The target is the HTH psq-type domain-containing protein from Dreissena polymorpha.

Target sequence: MSDPPSKRWRVELSLEDKIKLIKESEMLPKPTLKMLSEKYGVGKSTIWDVVRKKSAYIFSVLKVT

Starting minibinder sequence: SSSSAAKMEMIKDLVIIGLRNIIRVFKKKGLSKKLVKRSKKMLKKVINAPTEKNIKEGKKLVIKIYEKYGKEIAEALEKEAAAAQ

Modelled complex:
């Protein structure tokens, strides 16, 4: 019996990368989740979490700085 | 130091994004016209004169608005992002 290999290479975005991603998501024309996923090397769900939560990220970062 | 300058640049970027999002959401949802006007004035000030004083002033305004309207802003931005799919 063989288990699939453990996947440890999934990129978690740094705060700096999340901010860059948020900046890019505000561009016109708006990039798709697929375009951003390919650029940052992370799954679309990871991109979606950052984009949909951007106001919370902005607020929390500004409050601590 | 370079760390301090990099931090101020990050704060500036977030203030600009925050103010633009506030303006867009408030105009779309018909929220406070007074805060839209203040946000537009602050945005121009930060863009045209990105001094530490102006950036910190913009930060305080963004925080103040998000403290009161954060839920409405978050909902509107999430809906906007979903529509872009």

All structures and binding changes described here are computed predictions, not measurements.

## Trial 1

Q: Suppose L14H and R24L enter the binder's first helix. Is that a predicted upgrade?

A: No, a predicted downgrade, so the starting design remains the reference, the best so far and the basis for the next trial. Leu14 sits among target Ile19, Ile58, Val61 and Leu62. Histidine keeps these neighbours and hydrogen-bonds to target Tyr57, but may be too polar for this greasy patch. Leu24 also loses arginine's salt bridge to target Glu26, so either mutation could be responsible.

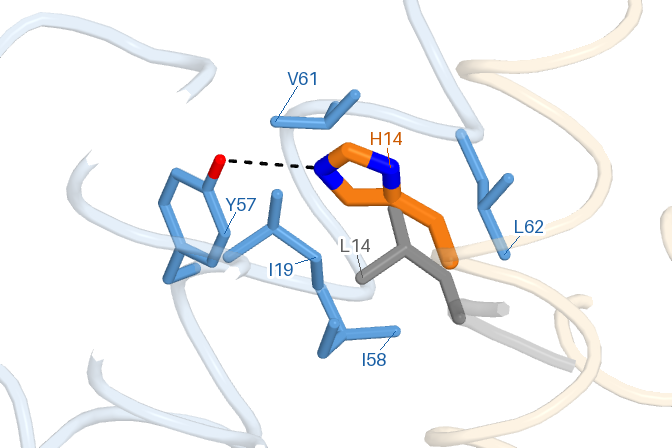
L14H beside target Ile19, Tyr57, Ile58, Val61 and Leu62, with the old side chain gray, the new one orange and target residues blue. Dashes in these pictures mark polar contacts in a single prediction; the text goes by what most predictions agree on, which may be fewer bonds.

## Trial 2

Q: Is Q85R, at the binder's tail, predicted to bind better?

A: No, it is predicted comparable and is not kept. Arginine retains glutamine's contact with target Leu33 and reaches Trp48, to no evident benefit.

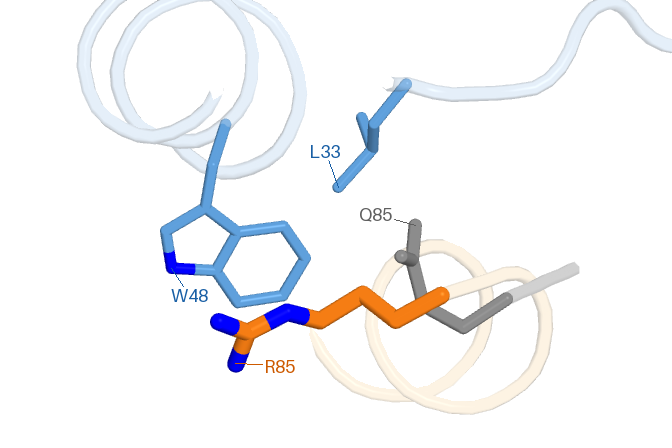
Q85R beside target Leu33 and Trp48.

## Trial 3

Q: Do D13W in helix 1 and A81Y in helix 3 enhance modelled binding?

A: No, they diminish it. Tryptophan still touches target Lys23 but cannot form aspartate's salt bridge. Tyr81 extends alanine's contact with target Trp48 to Ser25, Lys30 and Val51, and hydrogen-bonds to the Pro31 backbone. The lost charge pair or the added bulk may outweigh these gains.

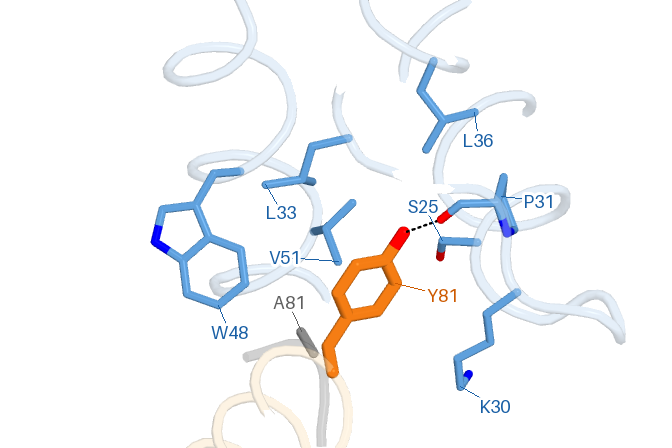
A81Y among target Ser25, Lys30, Pro31, Trp48 and Val51.

## Trial 4

Q: Are K59V and E78Y, both in helix 3, together predicted to be affinity-enhancing, affinity-reducing or affinity-neutral?

A: Affinity-neutral in the prediction, and neither is kept. Val59 stays against target Leu62 but loses lysine's hydrogen bond to the Thr65 backbone. Tyr78 trades a salt bridge with target Arg52 for contact with Trp48, while still touching Arg52. Both polar links appear replaceable, at least in this combination.

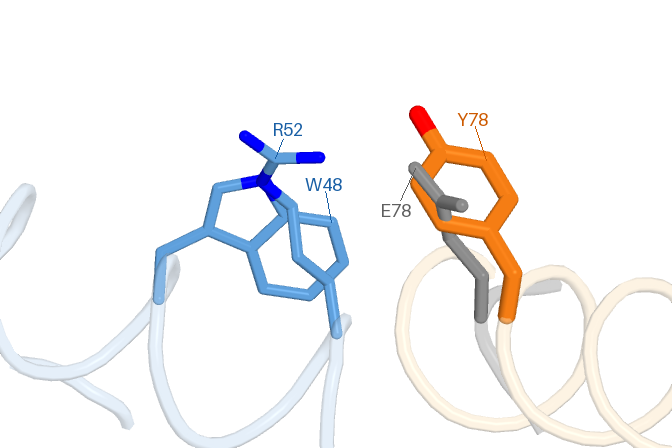
E78Y beside target Trp48 and Arg52.

## Trial 5

Q: What does G18K, in helix 1, do to predicted binding?

A: It severely impairs it. Gly18 only grazes target Ile58, and with lysine the binder can no longer be placed reliably on the target. A plausible inference is that this spot has no room for a long, charged side chain.

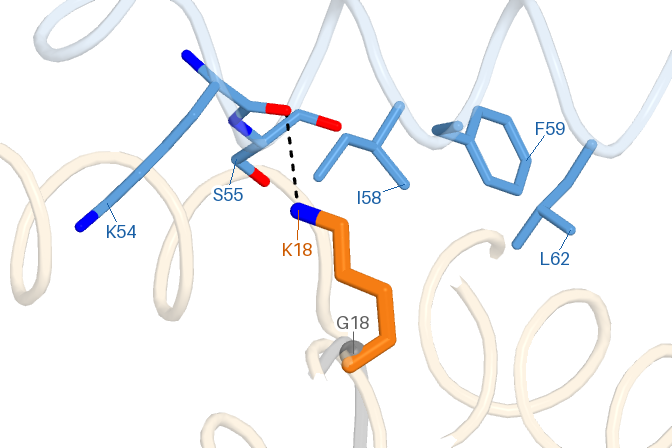
G18K with target Lys54, Ser55, Ile58, Phe59 and Leu62.

## Trial 6

Q: What is the expected binding consequence of A74L, in helix 3?

A: Essentially unaltered predicted binding, so the reference stands. Alanine lightly brushes target Ser55, whereas leucine rests against Lys53 without apparent advantage.

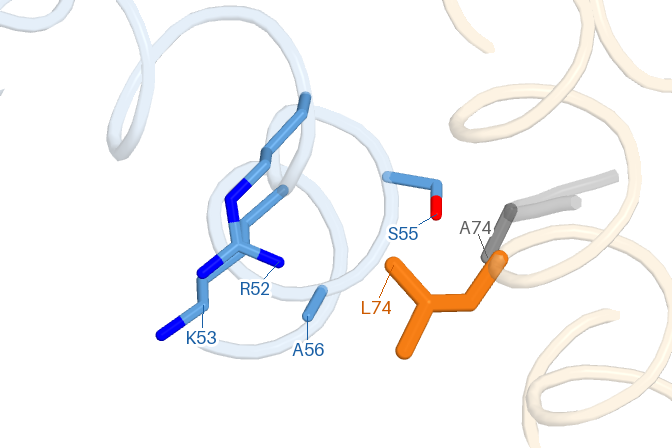
A74L near target Arg52, Lys53, Ser55 and Ala56.

## Trial 7

Q: Suppose K7E reverses a charge early in helix 1. Is that a predicted upgrade?

A: No, more of a wash, and it is not kept. Lysine lies against target Thr65, which glutamate hardly reaches, suggesting that this contact contributes little.

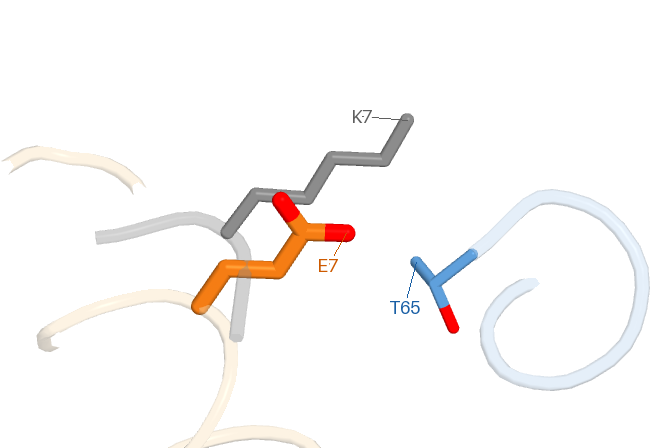
K7E beside target Thr65.

## Trial 8

Q: Is the L14F variant predicted to be the better binder?

A: No, predicted worse. Phenylalanine keeps leucine's partners and adds target Ile22 and Lys23, but binder Val15 loses target Leu62 and binder Tyr66 loses target Ile58. Like histidine, this ring may fit the patch less well than leucine, even though it is hydrophobic.

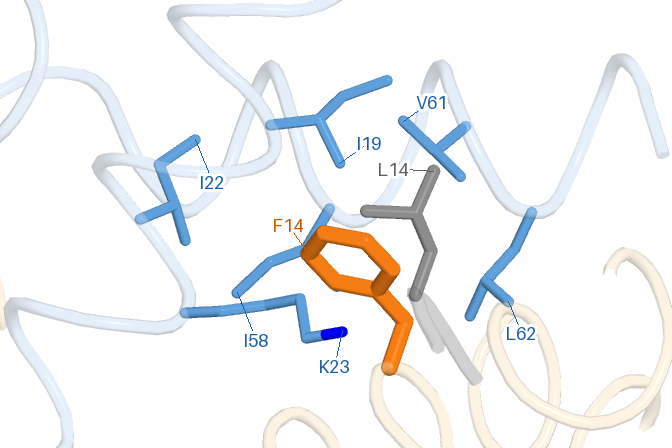
L14F among target Ile19, Ile22, Lys23, Ile58, Val61 and Leu62.

## Trial 9

Q: Does A74I enhance modelled binding?

A: No, it diminishes it. Isoleucine presses against target Ser55 and Ala56. Binder Tyr66 gains a hydrogen bond to target Ser55 but leaves Ile58, and binder Leu77 leaves target Lys54. Since leucine was tolerated here, branching close to the backbone may be what disturbs the fit.

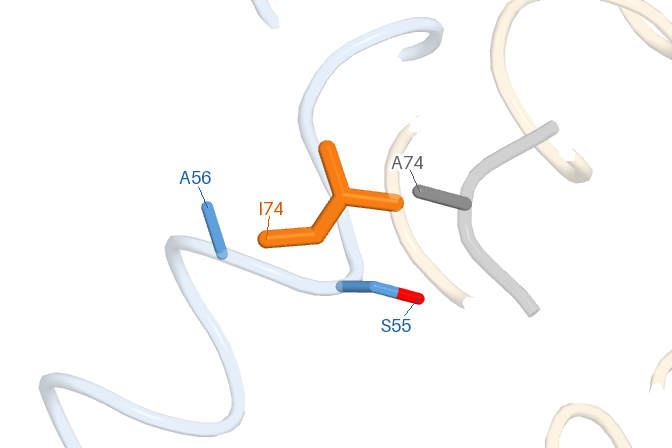
A74I beside target Ser55 and Ala56.

## Trial 10

Q: How would you categorise the predicted effect on affinity of G18A with N21D, both in helix 1?

A: Affinity-enhancing in the prediction, and this variant becomes the reference. Ala18, like glycine, only skims target Ile58. Where Asn21 made glancing contacts, aspartate forms a salt bridge with target Lys54, despite lying near the negatively charged target Glu26. That bridge could explain the gain, as could alanine's stronger helix preference, but the trial cannot separate them.

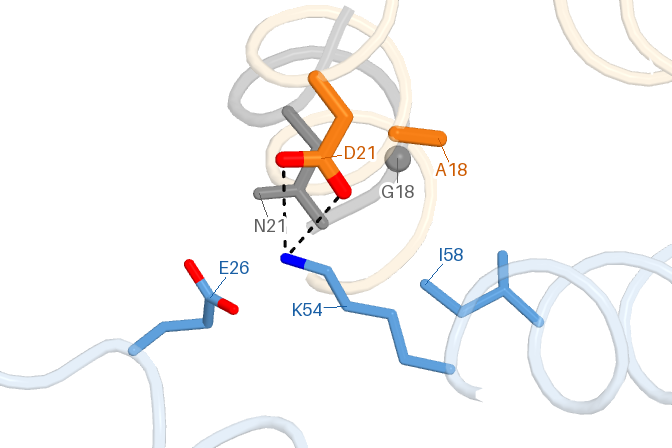
N21D and G18A with target Glu26, Lys54 and Ile58.

## Trial 11

Q: What do K7Y and the helix 3 mutation Y66S do to predicted binding?

A: They impair it. Tyr7 preserves the contact with target Thr65. Tyr66 lay against target Ser55 and Phe59, but serine keeps only Phe59, which binder Glu67 also stops touching. Since position 7 tolerated glutamate, losing the ring at 66 is the likelier cause.

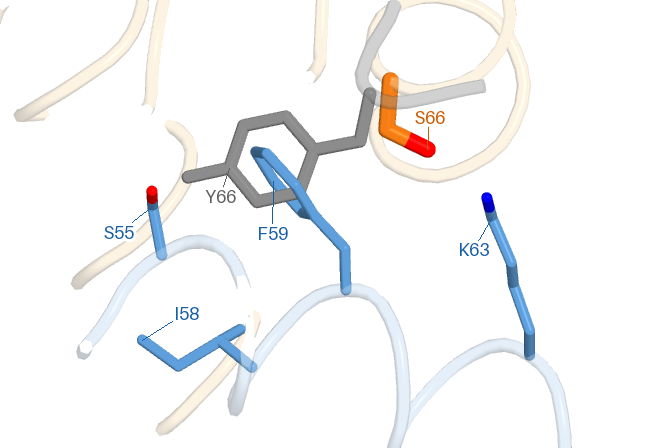
Y66S near target Ser55, Ile58, Phe59 and Lys63.

## Trial 12

Q: What is the expected binding consequence of D21L with K56N?

A: Reduced predicted binding. Leu21 touches target Glu26 and Lys54 but cannot form a salt bridge, and one regained between binder Arg24 and target Glu26 evidently does not compensate. Binder position 56, in helix 3, has no lasting target contact either way, which points toward the loss of Asp21.

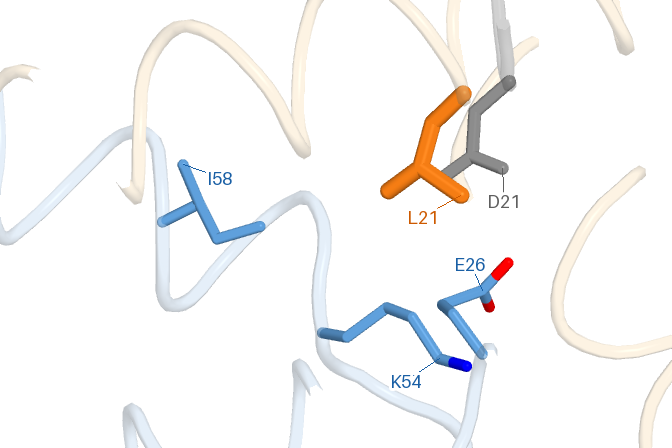
D21L beside target Glu26, Lys54 and Ile58.

## Trial 13

Q: Suppose I17L is swapped into helix 1. Is that a predicted upgrade?

A: No, a predicted downgrade. Isoleucine nestles against target Lys23, Glu26 and Ile58, while leucine only brushes them. The two are isomers, so shape probably matters here.

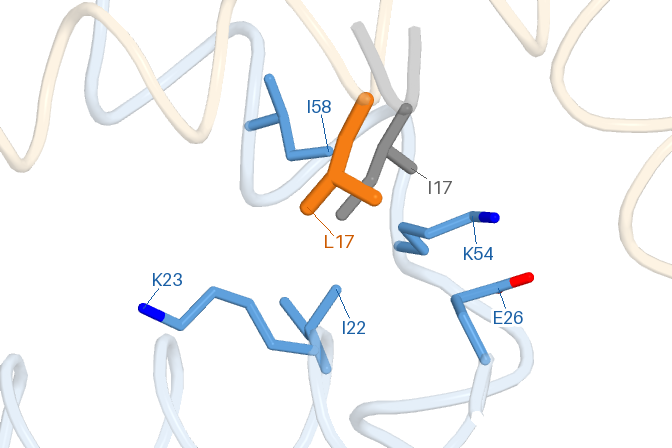
I17L among target Ile22, Lys23, Glu26 and Ile58.

## Trial 14

Q: Is the variant with R20K and D21N predicted to bind better?

A: No, predicted worse. Neither residue at binder position 20 holds a steady target contact, while Asn21 gives up the salt bridge to target Lys54. With Ala18 still present, this strengthens the case for Asp21, although an effect of R20K is not excluded.

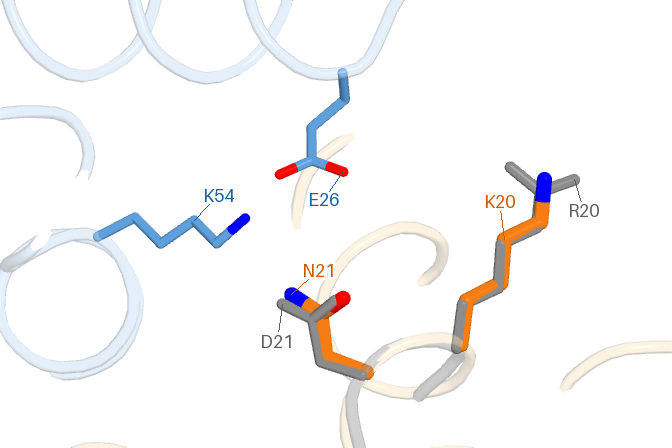
D21N and R20K with target Glu26 and Lys54.

## Trial 15

Q: Does A81M enhance modelled binding?

A: Yes, it does, and it joins G18A and N21D in the reference. Methionine keeps alanine's contacts with target Trp48 and Arg52 and also reaches Val51. Its flexible, nonpolar chain probably fills space that alanine left open.

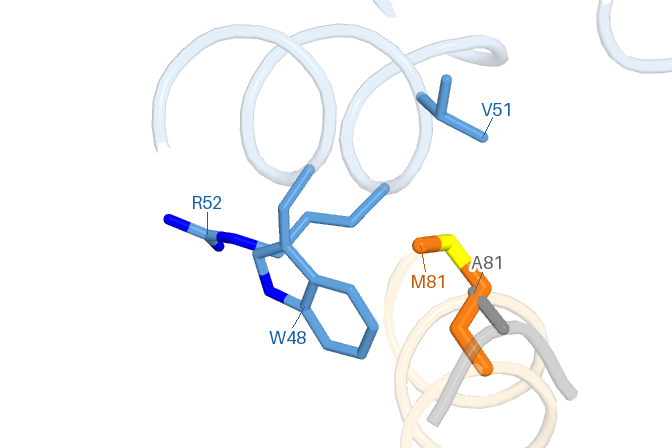
A81M beside target Trp48, Val51 and Arg52.

## Trial 16

Q: Is K59R predicted to be affinity-enhancing, affinity-reducing or affinity-neutral?

A: Affinity-neutral in the prediction, so Lys59 stays. Arginine still leans on target Leu62, and the hydrogen bond moves from the backbone of target Thr65 to that of Leu62, apparently an even trade.

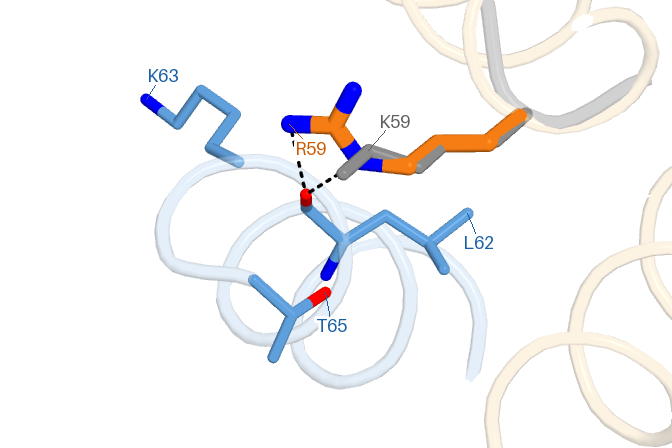
K59R near target Leu62, Lys63 and Thr65.

## Trial 17

Q: What does M81Q do to predicted binding?

A: It impairs it. Glutamine touches target Trp48 and Val51 but loses Arg52. It is similar to methionine in length, so its polar amide probably suits this largely nonpolar surface less well.

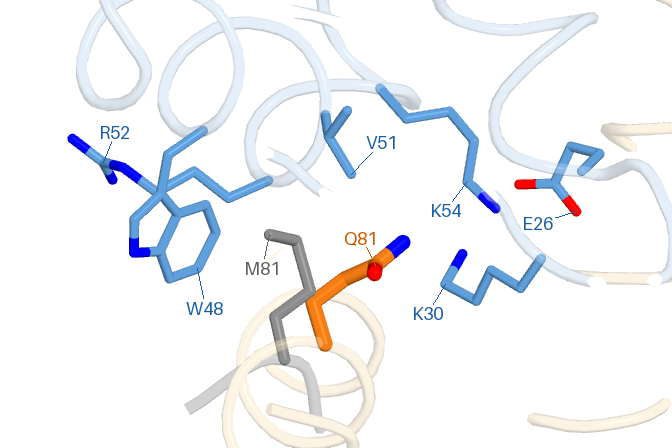
M81Q near target Trp48, Val51 and Arg52.

## Trial 18

Q: What is the expected binding consequence of K59W with M81Y?

A: Greatly reduced predicted binding. Trp59 contacts target Leu62 and Thr65 and hydrogen-bonds to the Leu62 backbone. Tyr81 leaves target Trp48 and hydrogen-bonds to Lys54. In helix 1, binder Met10 and Val15 lose target Val61 and Leu62, respectively. The two bulky rings may shift the binder, but neither can be blamed alone.

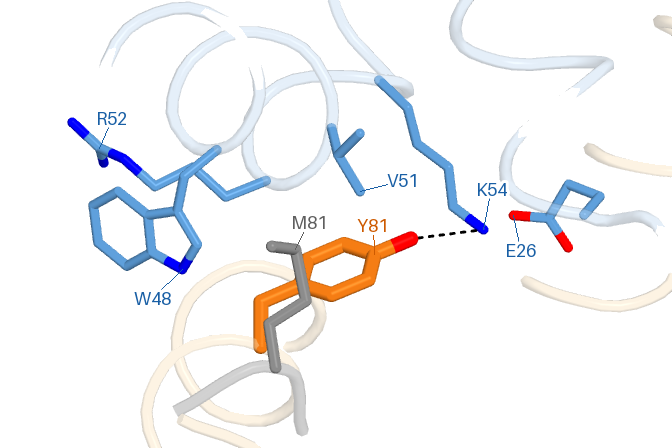
M81Y among target Trp48, Val51, Arg52 and Lys54.

## Trial 19

Q: Suppose Y66L and Q85F are swapped in. Is that a predicted upgrade?

A: No, a predicted downgrade. Leu66 retains target Phe59 but loses Ser55, as serine did. Phe85 adds target Leu33 to the Trp48 contact that glutamine makes in this reference. Position 85 accepted arginine earlier, so losing Tyr66 is the more likely, though unproven, cause.

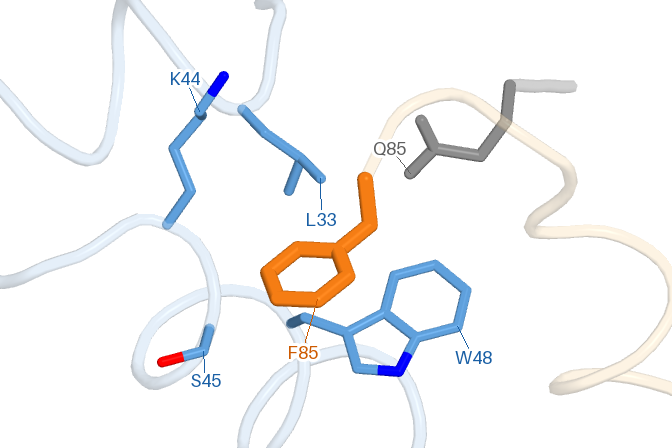
Q85F near target Leu33 and Trp48, with the old binder laid onto the new pose.

## What this target wants

The best design is the one from trial 15, carrying G18A, N21D and A81M. It is predicted to bind far better than the start, with a confidently modelled interface.

Final sequence: SSSSAAKMEMIKDLVIIALRDIIRVFKKKGLSKKLVKRSKKMLKKVINAPTEKNIKEGKKLVIKIYEKYGKEIAEALEKEMAAAQ

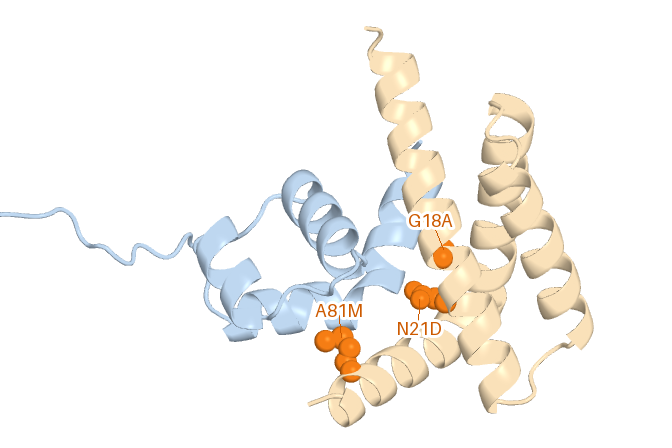
The whole final complex, with the target pale blue, the binder pale orange and side chains that differ from the start as orange spheres.

In binder helix 1, the predictions favor precisely shaped aliphatic side chains: Leu14 against target Ile19, Ile58, Val61 and Leu62, and Ile17 against target Lys23, Glu26 and Ile58. They also favor a small residue at 18. Asp21 and Asp13 appear useful opposite target Lys54 and Lys23, respectively, although both were changed only alongside other mutations.

In binder helix 3, they favor flexible, nonpolar Met81 against target Trp48, Val51 and Arg52, and probably Tyr66 against target Ser55 and Phe59. Binder positions 7, 59, 78 and 85 accept some substitutions without gain.

The predictions argue against rings at binder position 14, leucine at 17, lysine at 18, isoleucine at 74, and glutamine or possibly tyrosine at 81. Extra contacts alone do not ensure better predicted binding, which seems to depend on matching shape and charge at each site.